The site on the N-acyltransferase YncA, from Actinomycetes, poses a mixed chemical problem. Its strands present nonpolar side chains beside backbone groups able to form hydrogen bonds, while nearby loops offer a tyrosine ring, asparagines and several glycines. A binder has to cover this surface while compensating for the water it displaces from polar groups.

Target sequence: MLIRDAGTGKHGEGERNGEDADWSQIWPFWRKTVAARETYSWDPDTPEEKARALWMGAGKRVHVVEDDDGVIVASASVGPNYGAGGPAARIANAGFMVDPDHAGRGIGRRLAEHVLEQAKADGYTGMVFNAVVETNPAVRLWTSLGFTILGTVPDAYEHPRHGLVGLHIMYRAL

Starting minibinder, 64 residues: HMSAEERQRILEFLYQMLAALLEFRRRRREASGGGSDSSDDEEDQQIDFKIPNIEAVIEQRENE

A model of the two together, with the target as the first chain:
């Protein structure tokens, strides 16, 4: 298992942009994750071009996890939560996705540890998650990695099976 | 329940987050002459989503 920046992997003899190749592997599980309406507040019907801009657009540092066969099984997107040029430019936000077909293998924790280390090395002094669905099993992962729940907006997220659930705002210093 | 000291520290941080987010929105609105990139529209929607959520959490903490 290898964690690397998007666009830096080895590709076939074709002339494809390395980021294009990586995005083509991310999009299927990005789409599945958002369409499930269990973890993200993005529109379930977000078009691919908008999804790519959200995940890999300007200002984002994107990480991917490759298995031994070169298949991308997880990704994280990191950027400045309050924009790059302002007085709060050192506070990061990150999104994390593990392909559901590869869940339960500790991939999410390894990716999160890598991202926290890289965000600190990039000069961020803290990381915020603006809206973590309270039923997301990753809440335990985040608290084990030192994130604190600053508060919870009650009944703010419509879960397909649990009804209205809360959204956590979480924070960790880097 | 958290201590009064912990609640106050969290409140101060939430107010700093809200101020940062309001400043970010202000800067984006002043720079609105930029391109028509669809990611810009979605980011503005995300900012408008985040602000009332932080405000709601601040209100909860103040009422504890």
């Amino acid at each position: 298992m290898l964690i690397r920046d998007a666009g830096t992997g080895k590709h076939g003899e074709g002339e494809r942009n390395g980021e294009d190749a990586d995005w083509s592997q991310i999009w299927p599980f990005w789409r599945k994750t958002v369409a499930a309406r269990e973890t993200y507040s993005w529109d379930p019907d977000t078009p691919e071009e908008k999804a790519r801009a959200l995940w890999m657009g300007a200002g984002k540092r994107v990480h991917v996890v490759e298995d031994d066969d070169g298949v991308i099984v997880a990704s994280a997107s990191v950027g400045p939560n309050y924009g790059a040029g302002g007085p709060a430019a050192r506070i990061a936000n990150a999104g994390f996705m593990v392909d559901p077909d590869h869940a339960g293998r500790g991939i999410g924790r390894r990716l999160a540890e890598h991202v926290l280390e890289q965000a600190k090395a990039d000069g961020y002094t803290g990381m915020v998650f603006n809206a973590v669905v309270e039923t997301n099993p990753a809440v335990r992962l985040w608290t084990s990695l030192g994130f604190t729940i600053l508060g919870t907006v009650p009944d703010a997220y419509e879960h397909p099976r649990h009804g209205l659930v809360g959204l956590h705002i979480m924070y960790r210093a880097l | 329940h958290m201590s009064a000291e912990e609640r106050q520290r969290i409140l101060e941080f939430l107010y700093q987050m809200l101020a940062a987010l309001l400043e970010f929105r202000r800067r984006r609105r002043e720079a609105s002459g930029g391109g028509s990139d669809s990611s810009d529209d979605e980011e503005d929607q995300q900012i408008d989503f985040k602000i009332p959520n932080i405000e709601a959490v601040i209100e909860q903490r103040e009422n504890e």

The binder's first helix lies against target Tyr82, Val128, Leu150 and Tyr171, and its second meets Asn130, Leu167, Ile169 and the strand from Leu150 to Val153. All structures and binding effects here are computed, not measured, and may be mistaken. Substitutions are always in the binder, and each variant is compared with the reference, the best design so far.

## Variant 1: positions 20, 49, 60 and 61

In this model, glycine in place of Ala20, leucine in place of Phe49, arginine in place of Gln60 and histidine in place of Arg61 appear to leave the binder far worse at binding. The original residues touch target Tyr82 and Leu167 and hydrogen-bond to the backbone of Thr152 and Leu150. The variant has no reliable pose, and no single substitution can be blamed.

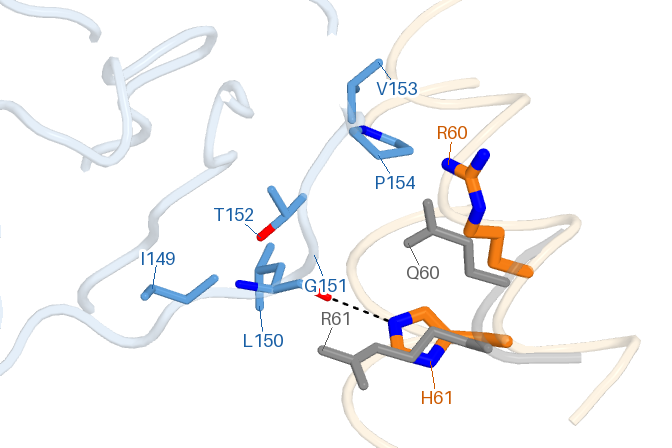
Arginine in place of Gln60 and histidine in place of Arg61 near target Leu150 and Thr152, with old side chains gray, new ones orange and target residues blue. Each close-up shows one of several predicted models, with close polar atoms joined by dashes; the text counts only contacts that most of the models share.

## Variant 2: positions 27 and 42

Predicted binding deteriorates sharply with lysine in place of both Arg27 and Glu42. Arg27 only grazes the target loop around Gly85, and Glu42 rests against target Leu54. The charge reversal at 42 may matter, but these modest contacts do not explain the loss, and the variant's placement is uncertain.

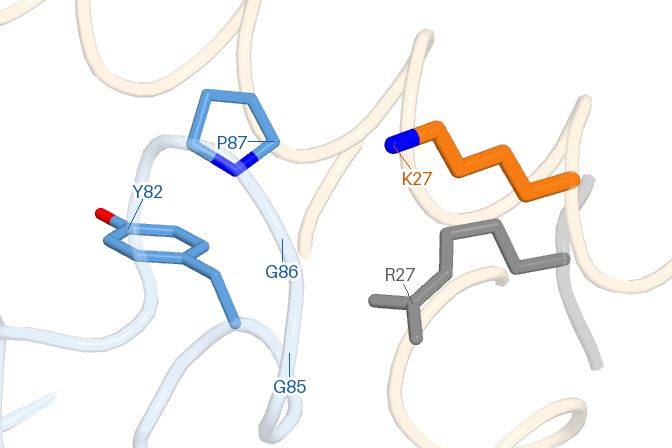
Lysine in place of Arg27, beside target Tyr82, Gly85 and Gly86.

## Variant 3: position 21

Introducing phenylalanine in place of Leu21 greatly decreases predicted affinity. Leucine sits against target Tyr82, and no dependable pose emerges with the ring. The larger side chain may be hard to accommodate among its present neighbours.

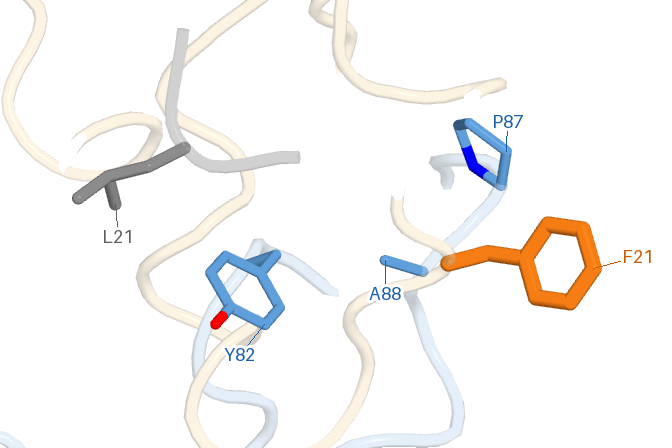
Phenylalanine in place of Leu21, overlaid on the earlier pose near target Tyr82, Pro87 and Ala88.

## Variant 4: position 50

With asparagine in place of Lys50, the binder is predicted to be tighter than the reference. Lysine hydrogen-bonds to target Asn81 and touches Asn130. Asparagine keeps only the Asn130 contact, and binder Phe49 also loses target Ala131. Lost contacts do not explain a gain, though a short, neutral amide may cost less to immobilize and desolvate. This variant becomes the reference.

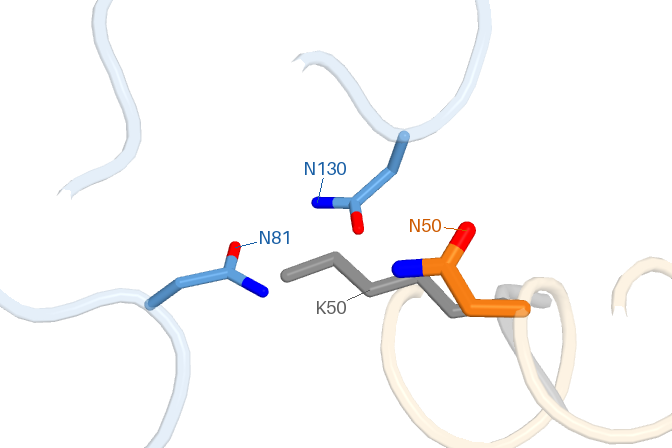
Asparagine in place of binder Lys50, with target Asn81 and Asn130.

## Variant 5: positions 17 and 24

With glutamine in place of both Met17 and Phe24, the modelled complex is far less stable. Position 17 leaves target Val128 and Leu150 to hydrogen-bond with Tyr82, while position 24 keeps Tyr82 but loses Gly83. Binder Phe13 now reaches Val128, yet the new contacts apparently fail to repay the lost packing.

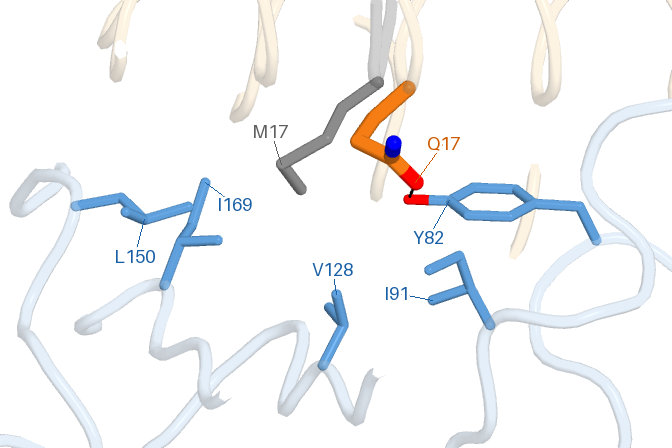
Glutamine in place of Met17, among target Tyr82, Val128 and Leu150.

## Variant 6: position 60

In this model, glycine in place of Gln60 appears to make binding much worse. Glycine has no side chain to bond with the backbone of target Thr152, and it tends to destabilize helices. Either effect could contribute, but there is no trustworthy pose to inspect.

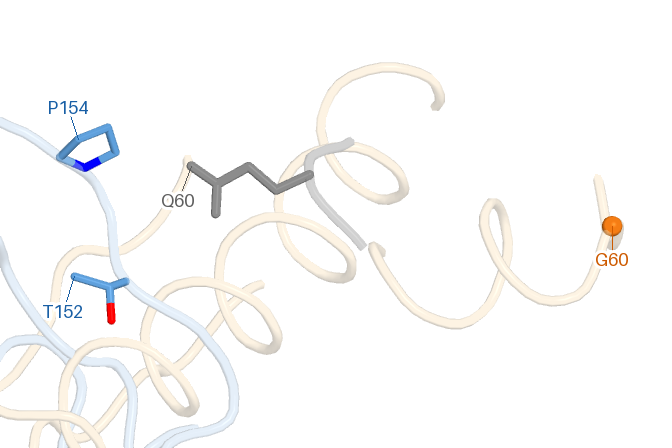
Glycine in place of Gln60, overlaid on the earlier pose beside target Thr152 and Pro154.

## Variant 7: positions 27 and 53

Computed binding deteriorates greatly with threonine in place of Arg27 and tyrosine in place of Asn53. In the reference, Arg27 skims the target's glycine-rich loop and Asn53 touches target Val153. The variant cannot be placed reliably, so crowding by tyrosine and threonine's poor fit to a helix remain guesses.

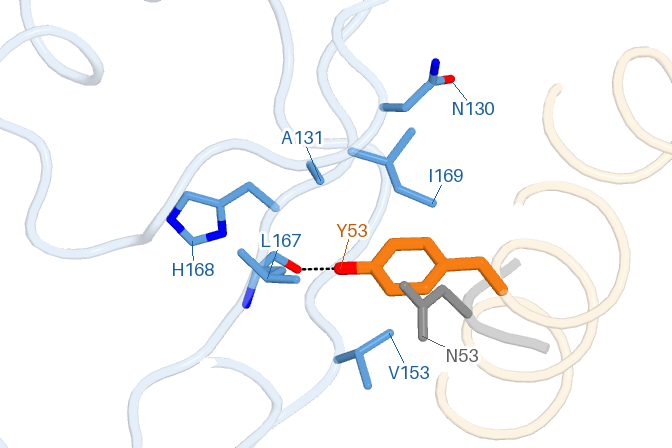
Tyrosine in place of Asn53, near target Val153, Leu167 and Ile169.

## Variant 8: positions 21 and 53

Introducing phenylalanine in place of Leu21 and leucine in place of Asn53 increases predicted affinity. Phe21 keeps target Tyr82 and adds Asn130, while Leu53 keeps Val153 and adds Leu167, plausibly a better match for that nonpolar patch than an amide. Binder Phe49 and Ala56 also pick up target Ser41 and Val153, respectively.

Phe21 alone fares badly in variant 3, so its effect seems to depend on binder Asn50, Leu53 or both. Both new substitutions join the reference.

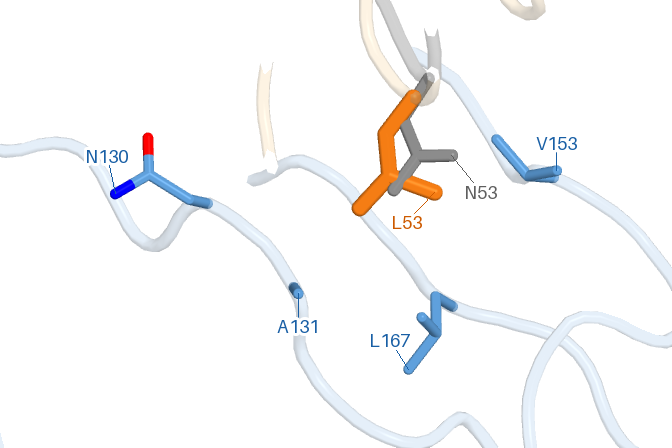
Leucine in place of Asn53, near target Val153 and Leu167.

## Variant 9: positions 24 and 36

With glutamine in place of Phe24 and proline in place of Ser36, expected binding is on par with the reference. Gln24 still meets target Tyr82 but loses Gly83, and binder Arg27 loses its hydrogen bond to the Tyr82 backbone. Position 36, in a loop, makes no lasting target contact either way. The ring at 24 seems dispensable here, but neither substitution is kept.

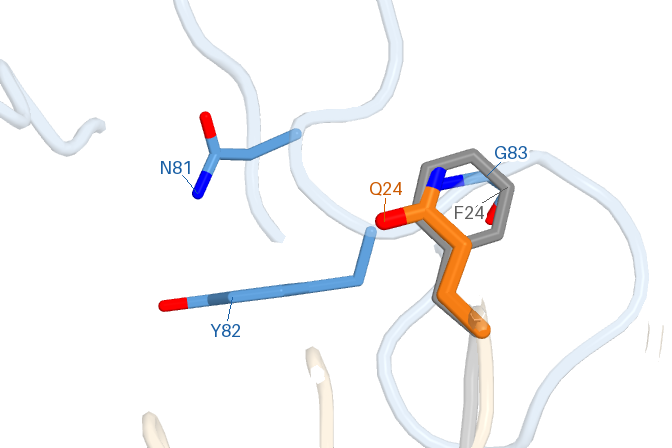
Glutamine in place of Phe24, beside target Tyr82 and Gly83.

## Variant 10: positions 24 and 42

With tyrosine in place of Phe24 and serine in place of Glu42, the modelled complex is about equally stable. Tyrosine preserves the ring's contacts with target Tyr82 and Gly83. The shorter serine keeps target Leu54 but loses target Lys50, suggesting that this contact is not essential. The reference stands.

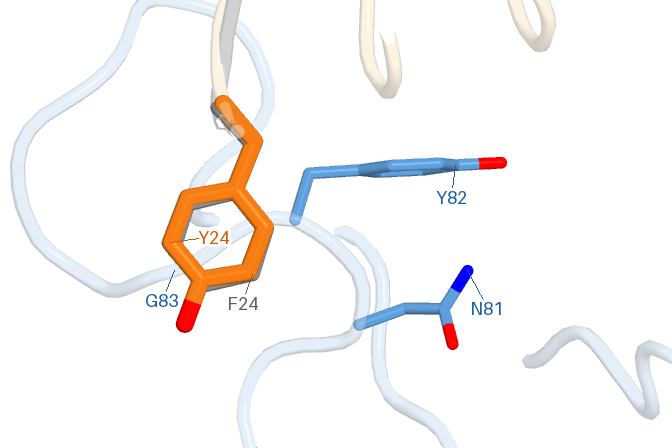
Tyrosine in place of Phe24, beside target Asn81, Tyr82 and Gly83.

## Variant 11: positions 13, 52, 60 and 61

In this model, leucine in place of Phe13, tyrosine in place of Pro52, arginine in place of Gln60 and histidine in place of Arg61 appear to improve binding. Leu13 retains target Leu150 and Tyr171, and His61 retains the hydrogen bond to the Leu150 backbone. Arg60 trades the Thr152 bond for packing against Pro154.

Tyr52 only brushes target Val153, where proline made no steady contact, but removing a proline may steady the helix. Elsewhere, binder Met17, Glu23 and Leu53 gain target Leu150, Pro87 and Ala131, respectively, while Glu42 and Phe49 lose target Leu54 and Ser41. The credit cannot be divided, and all four substitutions enter the reference.

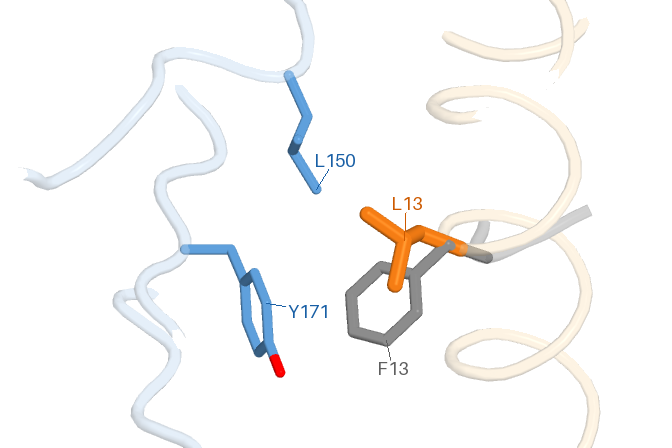
Leucine in place of Phe13, with target Leu150 and Tyr171.

## Variant 12: position 17

Predicted binding remains comparable with glutamine in place of Met17. Glutamine exchanges target Leu150 for Tyr82 but, unlike in variant 5, still reaches Val128. Its similar length may let it stand in for methionine in this setting. The reference keeps Met17.

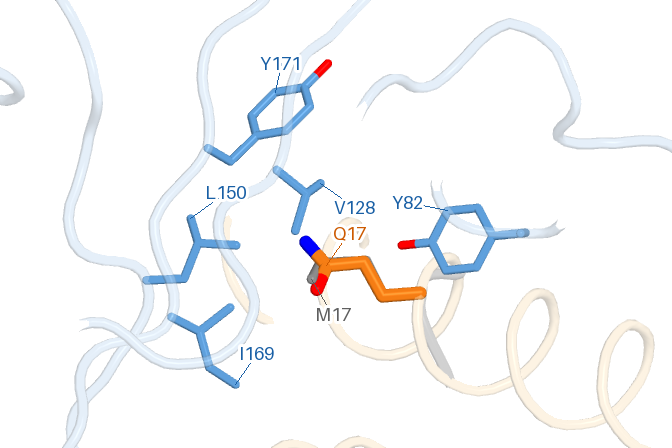
Glutamine in place of Met17, near target Tyr82, Val128 and Leu150.

## Variant 13: positions 17, 27, 54 and 61

Introducing asparagine in place of Met17, histidine in place of Arg27, leucine in place of Ile54 and isoleucine in place of His61 greatly decreases predicted affinity. Asn17 bonds to target Tyr82 but abandons Val128 and Leu150. His27 loses arginine's hold on target Gly85 and Gly86, and binder Glu23 leaves Pro87. Isoleucine's side chain cannot hydrogen-bond to the Leu150 backbone. Although position 54 keeps target Ile169, the losses probably add up.

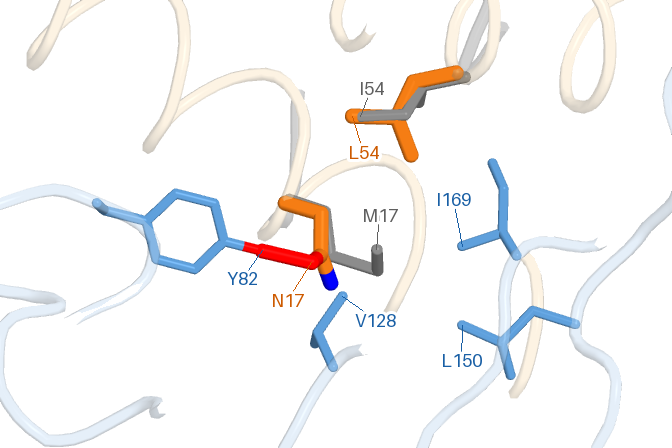
Asparagine in place of Met17 and leucine in place of Ile54, with target Tyr82, Val128, Leu150 and Ile169.

## Variant 14: positions 20 and 53

With arginine in place of Ala20 and glutamine in place of Leu53, binding is expected to be far looser. Ala20 lies against target Tyr82, and Leu53 covers Ala131, Val153 and Leu167. No convincing pose results, but arginine could crowd the tyrosine, and glutamine could bury an unpaired amide.

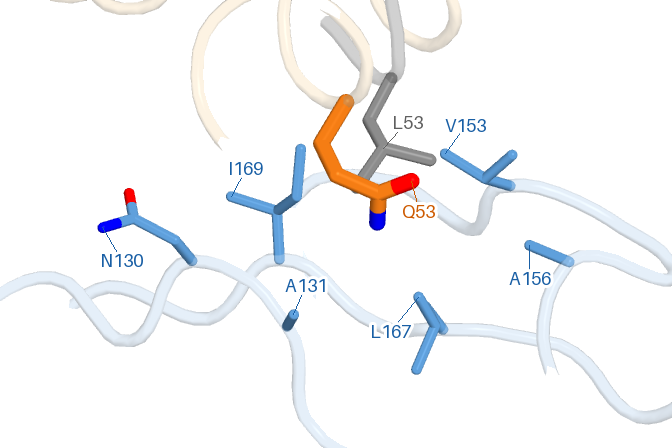
Glutamine in place of Leu53, among target Ala131, Val153 and Leu167.

## Variant 15: positions 21, 49, 50 and 61

With leucine in place of both Phe21 and Phe49, and arginine in place of both Asn50 and His61, the modelled complex is less stable. Leu21 loses target Asn130, Leu49 leaves Leu167 and merely grazes Ser41, and binder Glu23 loses Pro87. Arg61 preserves the Leu150 backbone bond and Arg50 adds a bond to target Asn81, apparently too little to offset the reduced packing.

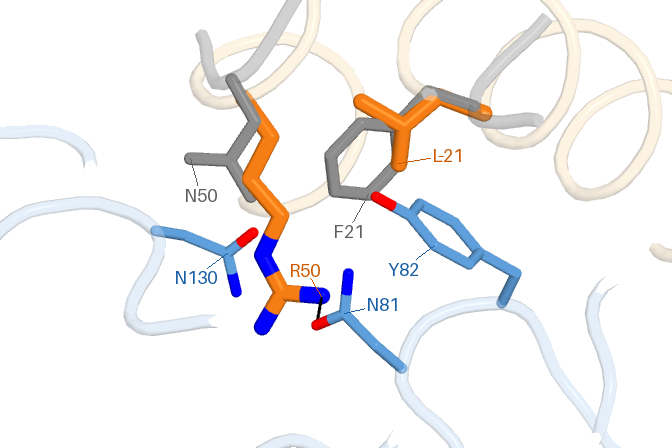
Leucine in place of Phe21 and arginine in place of Asn50, with target Asn81, Tyr82 and Asn130.

## Variant 16: positions 20 and 56

In this model, glycine in place of Ala20 and valine in place of Ala56 appear to leave binding far worse. The alanines touch target Tyr82 and Val153, respectively. Glycine removes a methyl group, valine adds branched bulk, and both favor helices less than alanine. Without a settled pose, the cause stays open.

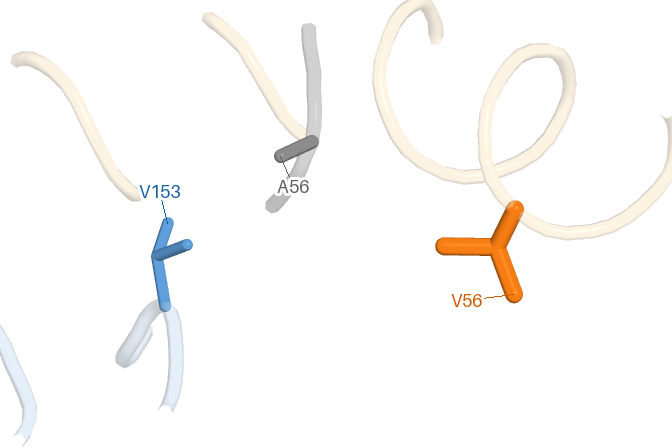
Valine in place of Ala56, overlaid on the earlier pose beside target Val153.

## What the predictions favor

Variant 11 is the best design overall, with predicted binding far better than at the start. It carries Leu13, Phe21, Asn50, Tyr52, Leu53, Arg60 and His61, and its interface is modelled with confidence.

Final sequence: HMSAEERQRILELLYQMLAAFLEFRRRRREASGGGSDSSDDEEDQQIDFNIYLIEAVIERHENE

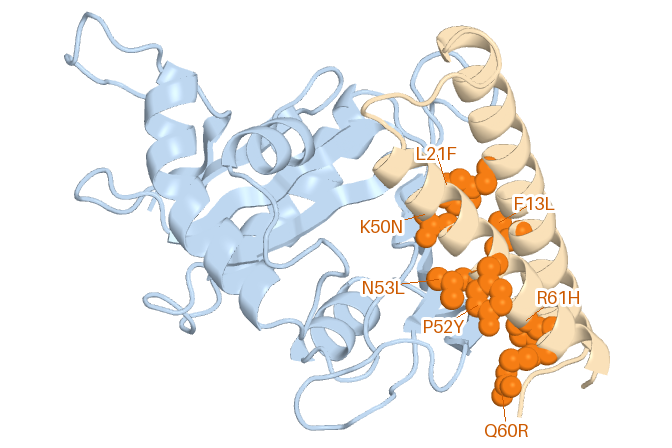
The final complex, with the target pale blue, the binder pale orange and side chains that differ from the start as orange spheres.

The predictions favor nonpolar coverage of the target's strands: binder Ile10, Leu13, Leu14 and Met17 around target Leu150, and binder Phe49, Leu53, Ile54, Ala56 and Val57 across target Val153, Leu167 and Ile169. Position 17 seems to need enough length to reach target Val128. Against target Tyr82, they favor a small alanine at 20 and, alongside Asn50 and Leu53, phenylalanine at 21. Position 24 is more tolerant.

Among polar residues, they prefer neutral asparagine to lysine at 50, and the best design has hydrogen-bond donors at 27 and 61 for the target backbone. Changes to avoid, though mostly tested in combination, are glycine within the helices, extra bulk at the contacting alanines, and giving up nonpolar packing for a new hydrogen bond.